# Substitutions in a minibinder against ribosomal protein uS2

The target is the bacterial small ribosomal subunit protein uS2.

Target sequence: MANYGEISLKALLEAGVHFGHQTRRWNPKMKKFIFTVRNDIYIIDLQKTVRQIKRAAKFVHSLSVKGGKILMVSTKKQAQEIVEAEARRGGMFYVNQRWLGGMLTNFTTMSKRIRHLKSLQEMEQSGVLATYPKKEASKMMKEKVRLEKYLGGIADLKELPDAMYVIDPRREHIAVTEARKLGIPIIGIVDTNCDPDDADIVIPGNDDAIRAIKLITGYLVDAMEQGLQERAMLSAQAEKEKSAAETEAREKGQFGNRTDEQMMEAAAETEEEGAAE

Starting binder sequence: GEEEEKRRKAKRMLELAKQAYKIVLEAVKDDPEKRKEVKEDRKTFLKEFKEALAEGDLEKMRKAAASFMYYLIEVATDYVYTLLEILLDIQFA

Modelled complex:
Amino acid sequence: MANYGEISLKALLEAGVHFGHQTRRWNPKMKKFIFTVRNDIYIIDLQKTVRQIKRAAKFVHSLSVKGGKILMVSTKKQAQEIVEAEARRGGMFYVNQRWLGGMLTNFTTMSKRIRHLKSLQEMEQSGVLATYPKKEASKMMKEKVRLEKYLGGIADLKELPDAMYVIDPRREHIAVTEARKLGIPIIGIVDTNCDPDDADIVIPGNDDAIRAIKLITGYLVDAMEQGLQERAMLSAQAEKEKSAAETEAREKGQFGNRTDEQMMEAAAETEEEGAAE
Amino acid sequence: GEEEEKRRKAKRMLELAKQAYKIVLEAVKDDPEKRKEVKEDRKTFLKEFKEALAEGDLEKMRKAAASFMYYLIEVATDYVYTLLEILLDIQFA
Repeated sequence: MANYGEISLKALLEAGVHFGHQTRRWNPKMKKFIFTVRNDIYIIDLQKTVRQIKRAAKFVHSLSVKGGKILMVSTKKQAQEIVEAEARRGGMFYVNQRWLGGMLTNFTTMSKRIRHLKSLQEMEQSGVLATYPKKEASKMMKEKVRLEKYLGGIADLKELPDAMYVIDPRREHIAVTEARKLGIPIIGIVDTNCDPDDADIVIPGNDDAIRAIKLITGYLVDAMEQGLQERAMLSAQAEKEKSAAETEAREKGQFGNRTDEQMMEAAAETEEEGAAE
Repeated sequence: GEEEEKRRKAKRMLELAKQAYKIVLEAVKDDPEKRKEVKEDRKTFLKEFKEALAEGDLEKMRKAAASFMYYLIEVATDYVYTLLEILLDIQFA
């Protein structure tokens, strides 16, 4: 388990996070995140990357404490498994196969498709699917597998997410556009060929190396997990305090209805019970 | 040829690593324990590099030098950008 409070320059260097794209493929707005050039490849300033990762970690931690929902997005082959595994570990949501237009901006229609998927899953689990003719059952199973593939990562998403994490915003332009239209904050791994204006929290870094993607994503999910742990502790303490207050109020009700001072004042009026309760 | 080219690159990597080593030794001149640690790490690097050179494995040579540089960067944080320039020259040698 990666340490939420530790992200080192050495770890980022070892993961190759500093290797950007060829100089001819750059976005000039990324100039402020570039350290130098070697063999026509931009080298990303990892001290700025560390600062931005810590900023992103604070944001996702705070959101997780509040019970916020984060949607993690990448269709890059080298990121698909990482995004799925890390989203599951952090109790969050993901889209890693293909972004279907309207997944956010037409969430009402998407919710209908999710309900259909759940209906098919229930029919399979209950054995009802087996009561259909062979041809129809096969067709329904094919549809279930297809929906699980594209919607499985958002199957339990009841409302729009509170933030989006994206790897390579240029590649995921449709998802970015939808989140922007809806005012959903975007955290992004932004390589030298991407527009940094496509993320609200820009993490400058290599978006092609598996080790780089895993390091950054894992660190953010560690922050999410710690936020969820903090949320659970706060909820448990609040319930303990509520239970203790209810117990004290009930015990006070039993004895407080008949305190000497209350009884003396009430005895000028009524003393019959000491207190109601 | 090819063997001469590998020897040239190996010499360049060693020269670059030595430059970084001198910078870091000066940076920790007032810390005898740290100076001893840096010198021991250099011995480990040189042993690994010599083995890689004997094998003619350029990538193994580069990896050994990079690992030493990662350590030096952690020791002398005030010199991060200078040491990063040297690391990059080793990586692209």

All structures and binding effects here are computed, not measured, and may be mistaken.

## V80Y

The V80Y mutant ranks far better than the start and becomes the current lead. In binder helix 4, both valine and tyrosine lie against target L9 and Q47, so the larger ring probably fills that space more completely. The gain comes even though binder Y81 loses its hydrogen bond to target Q47 and binder L84 loses contact with target L13.

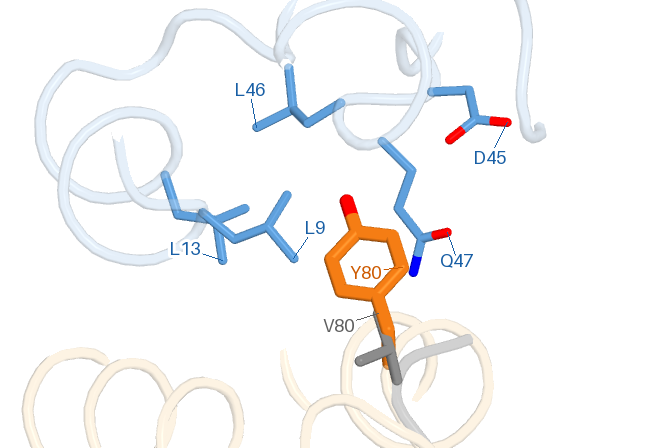
V80Y, with the old side chain in gray, the new one in orange, and target residues including L9, L46 and Q47 in blue. In every panel, a dashed line is a polar contact in that particular model; the discussion ignores those that don't recur across predictions.

## Y81K

With Y81K the ranking hardly moves, so tyrosine stays. In helix 4, it touches target F35, D45 and Q47 and hydrogen-bonds to D45, whereas lysine keeps only F35. The contacts don't explain why that loss costs so little.

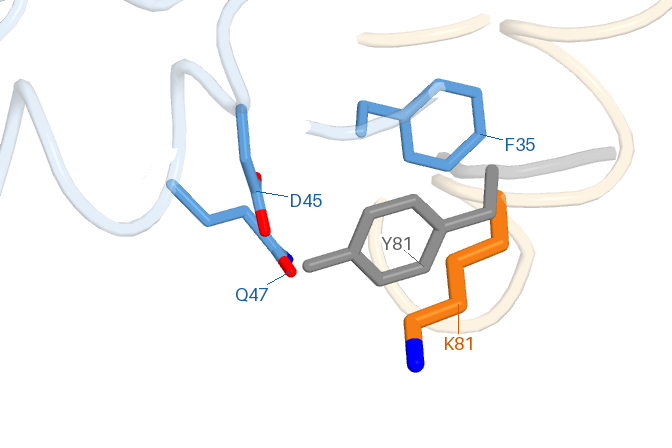
Y81K beside target F35, D45 and Q47.

## Q91E

Q91E ranks level with the current lead and is not kept. Near the end of helix 4, glutamine only grazes target H18 and F19. Glutamate forms a hydrogen bond to H18, but its value may be offset by the cost of drawing a charged group partly out of water.

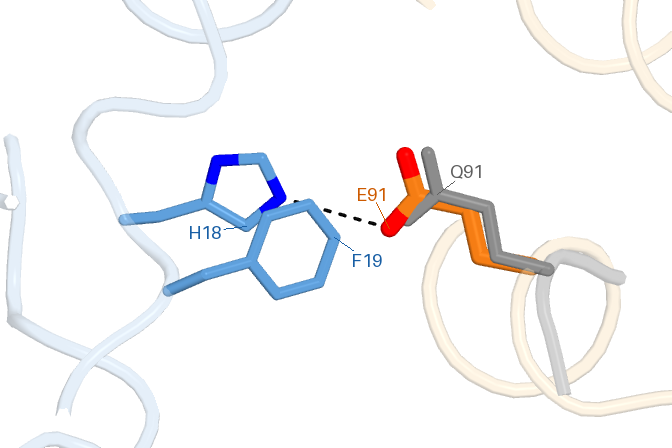
Q91E with target H18 and F19.

## L88V

By the model, the L88V mutant is less likely to bind, and leucine is retained. Either side chain at this helix 4 position meets target R38 and I43, and the mutant even adds a hydrogen bond from binder Q91 to target H18. Valine is shorter and less comfortable in a helix, so looser packing or a less stable helix could be responsible.

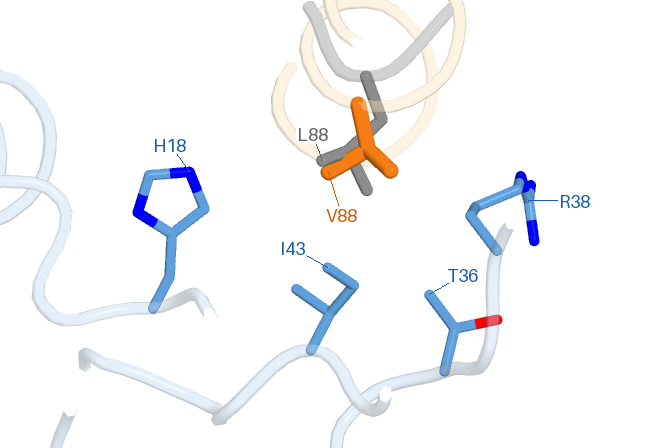
L88V among target H18, T36, R38 and I43.

## L84M

L84M ranks better and joins V80Y in the current lead. From helix 4, leucine contacts only target F35, while methionine reaches both F35 and L13. Its long, flexible side chain seems suited to bridging these hydrophobic residues.

Binder E74 also gains hydrogen bonds to target S8 and the backbone of L9 and K10, which may contribute. Meanwhile, binder Y81 loses contact with target Q47, and binder L87 with target L13.

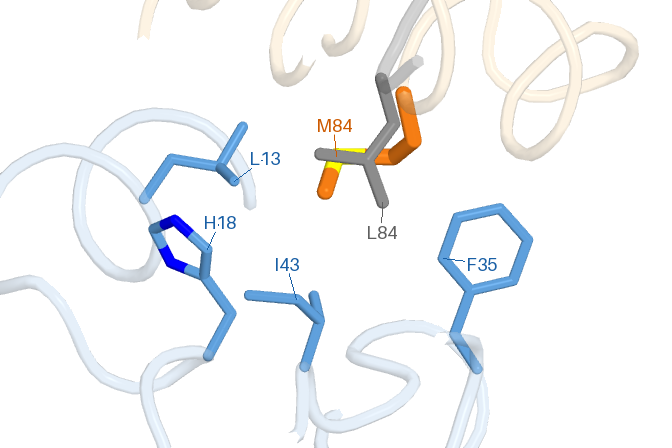
L84M with target L13, H18, F35 and I43.

## Y81W and F92M

Together, Y81W and F92M rank far worse, and both helix 4 substitutions are dropped. Tryptophan stays on target F35 but loses tyrosine's packing and hydrogen bond with D45. Methionine keeps phenylalanine's contacts with target F19, R38 and N39, adds I41 and I43, and hydrogen-bonds to N39 through its backbone.

Elsewhere, binder E74 loses its bond to the target L9 backbone, and binder Y80 no longer rests against target L46. The bulky tryptophan may disturb its neighbors, but neither substitution can be blamed separately.

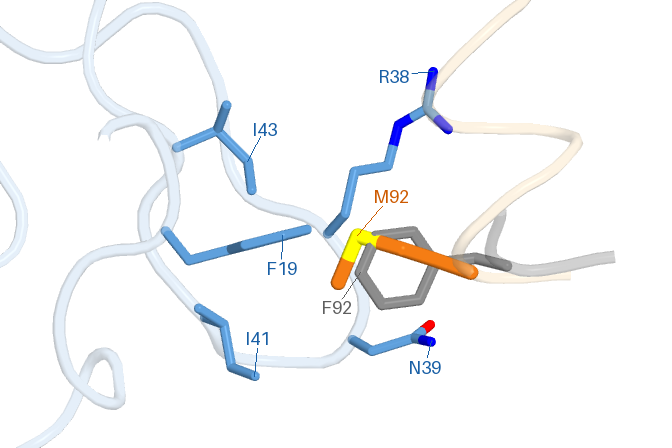
F92M with target F19, R38, N39, I41 and I43.

## Q91E alongside M84

Repeated with M84 in place, Q91E again leaves the ranking essentially unchanged and is set aside. This time both glutamine and glutamate merely brush target H18 and F19, which suggests a peripheral position.

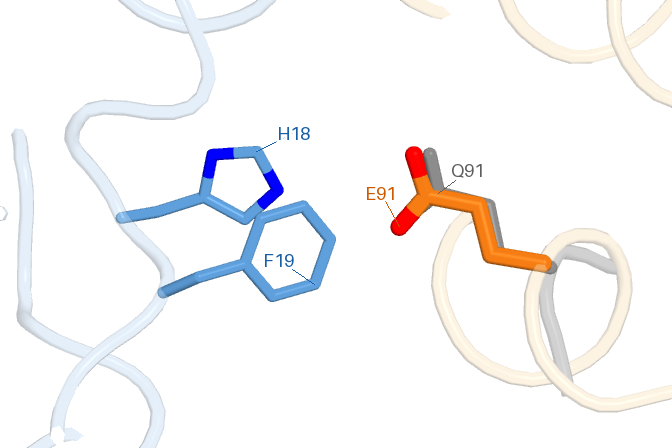
Q91E near target H18 and F19.

## Y70H and L88W

The model rates the mutant carrying Y70H and L88W far less likely to bind, so the current lead stands. Beforehand, binder Y70 in helix 3 covers target K10, L13 and E14, and binder L88 sits against target F35, R38 and I43.

The mutant cannot be placed reliably on the target, leaving its contacts unknown. Histidine offers less hydrophobic surface and tryptophan may crowd its site, but either explanation is conjecture.

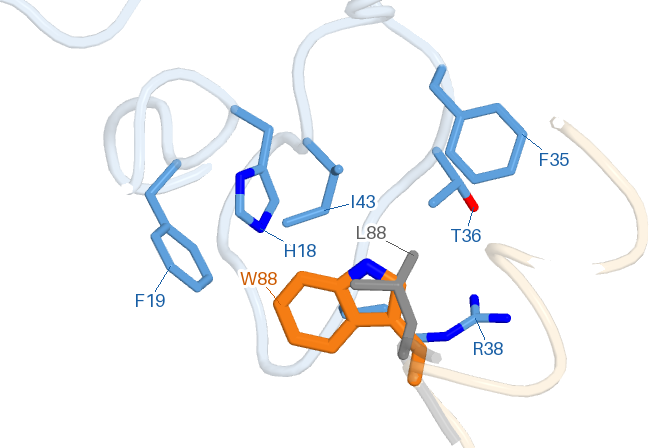
L88W with target residues including F35, R38 and I43.

## Y80W

Y80W ranks worse, so tyrosine remains. In the current lead, binder Y80 nestles against target L9, L46 and Q47 and hydrogen-bonds to the L46 backbone. Tryptophan keeps those packing partners but loses the bond, while binder L87 regains target L13. The site appears to prefer tyrosine's shape and hydroxyl to a still larger ring.

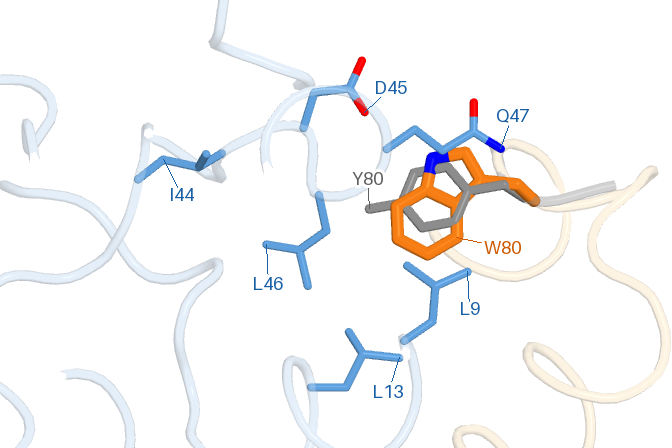
Y80W with target residues including L9, L46 and Q47.

## F92I

F92I makes binding less likely in the model and is discarded. At the end of helix 4, phenylalanine lies across target F19, R38 and N39, whereas isoleucine scarcely reaches N39. A short, branched side chain probably cannot replace the flat face that a ring presents to aromatic and arginine neighbors.

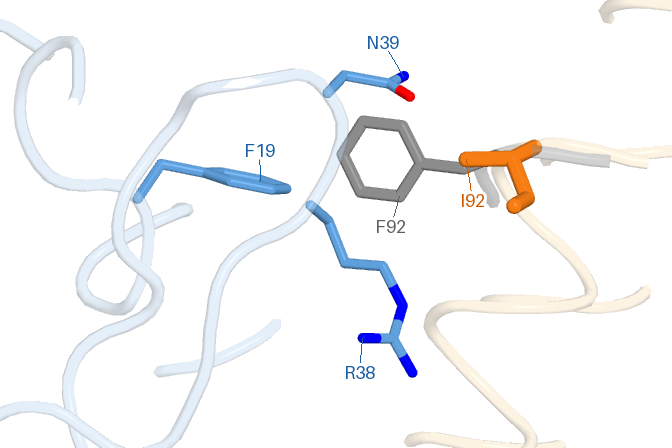
F92I beside target F19, R38 and N39.

## Y71S and E85P

Combining Y71S with E85P gives a mutant that ranks better, and both enter the current lead. In helix 3, a tyrosine that only skims target K10 becomes a serine that hydrogen-bonds to it. In helix 4, proline keeps glutamate's contact with target F35 but gives up the salt bridge to R38.

New packing also appears between binder T77 and target L9, binder Y81 and target Q47, and binder L87 and target L13. Proline usually strains a helix, yet a small bend might help seat this one. Neither substitution is tested alone, so the credit belongs to the pair.

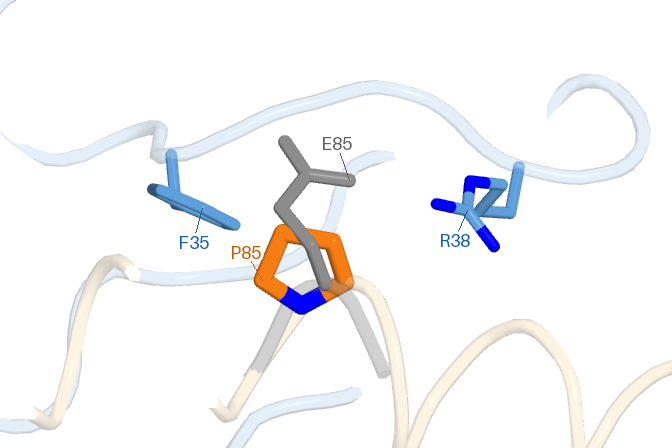
E85P with target F35 and R38.

## R7K

R7K makes no real difference to the ranking and is not carried forward. Neither side chain holds a lasting contact with the target from helix 1, and the swap preserves the positive charge.

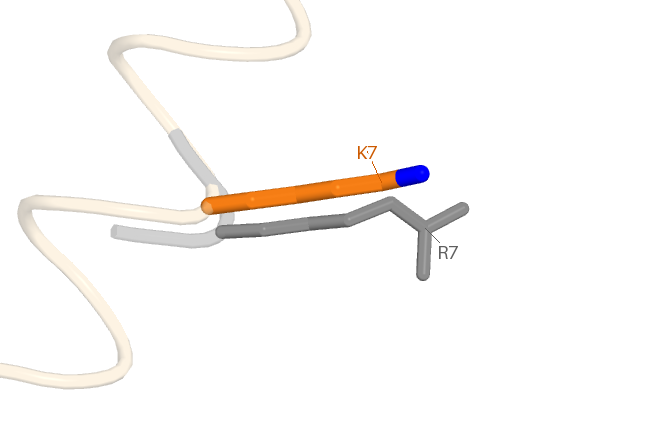
R7K, with no target residue near enough to draw.

## Y70Q and Y80T

The pair Y70Q and Y80T ranks far worse and is rejected. Binder Q70 still meets target L13 and E14 but loses K10. Binder T80 touches and hydrogen-bonds to target Q47, giving up L9 and L46 along with the L46 backbone bond. Lost aromatic packing is a plausible cause, though each position's share is unknown.

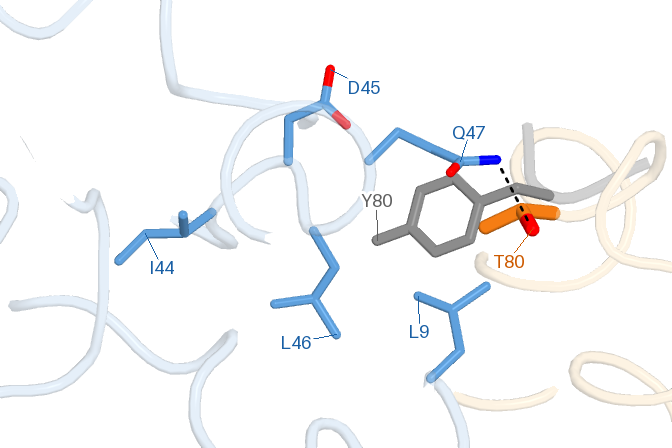
Y80T with target residues including L9, L46 and Q47.

## Y70P and Y80F

With Y70P and Y80F, binding is predicted to be far less likely, and neither is kept. Proline retains target K10, L13 and E14. Phenylalanine retains target L9, L46 and Q47 but has no hydroxyl to bond to the L46 backbone.

Binder E74 also loses its bond to the target L9 backbone, and binder T77 loses both its packing on target L9 and its backbone bond to target Q47. Proline may distort helix 3 and the following loop, but that cannot be separated from the missing hydroxyl.

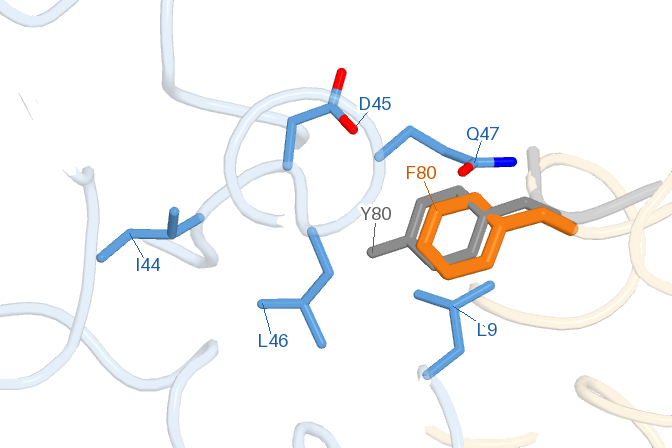
Y80F among target L9, I44, D45, L46 and Q47.

## Y80S

On its own, Y80S ranks far worse, leaving the current lead unchanged. Serine hydrogen-bonds to target Q47 but gives up all of tyrosine's packing and its bond to the target L46 backbone. Binder Y70 also slips off target K10. A small polar side chain apparently cannot compensate for the space left by the ring.

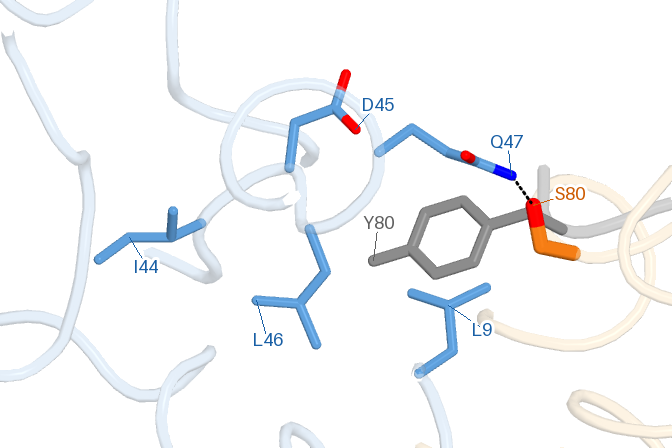
Y80S near target residues including L9, L46 and Q47.

## K22L

By the model, K22L is about as likely to bind as the current lead, so lysine stays. Neither residue makes a consistent target contact from helix 1, which probably explains why removing the charge matters so little.

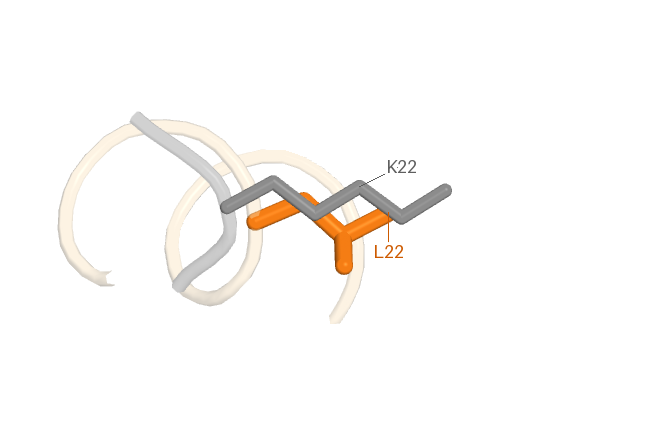
K22L, with no target residue close enough to show.

## The final design

The best design carries Y71S, V80Y, L84M and E85P. It ranks far better than the start, and its interface is predicted with confidence.

Final binder sequence: GEEEEKRRKAKRMLELAKQAYKIVLEAVKDDPEKRKEVKEDRKTFLKEFKEALAEGDLEKMRKAAASFMYSLIEVATDYYYTLMPILLDIQFA

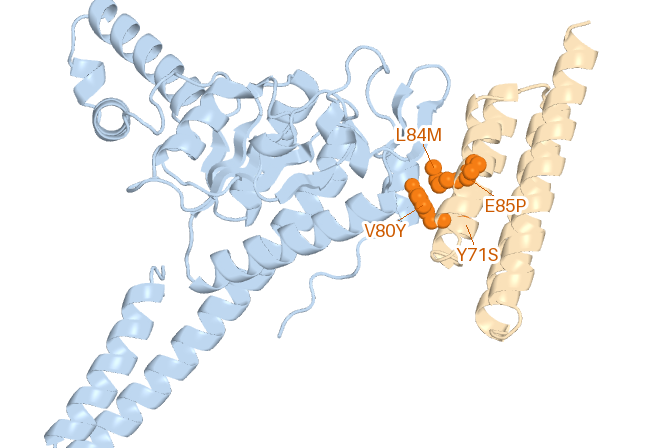
The final complex, with the target in pale blue, the binder in pale orange, and side chains that differ from the start as orange spheres.

## What uS2 wants from a binder

The predictions most clearly favor tyrosine at binder position 80, filling the space by target L9, L46 and Q47 and bonding to the L46 backbone. Along the same helix, they favor methionine at 84 to span target L13 and F35, leucine at 88 against target F35, R38 and I43, and phenylalanine at 92 over target F19, R38 and N39.

In helix 3, the favored design lays binder Y70 across target K10, L13 and E14, while binder E74 hydrogen-bonds to target S8 and the adjacent backbone. Binder S71 and P85 are supported only as a pair, and the salt bridge from binder D89 to target R38 is untested. Binder positions 7, 22 and 91 tolerate the substitutions tried, as 81 does lysine.

The predictions argue against valine, serine or tryptophan at 80, and against smaller, branched replacements at 88 and 92. Replacing binder Y70 also looks risky, although it is only changed alongside other positions. Above all, they disfavor trading well-fitted packing for an isolated hydrogen bond.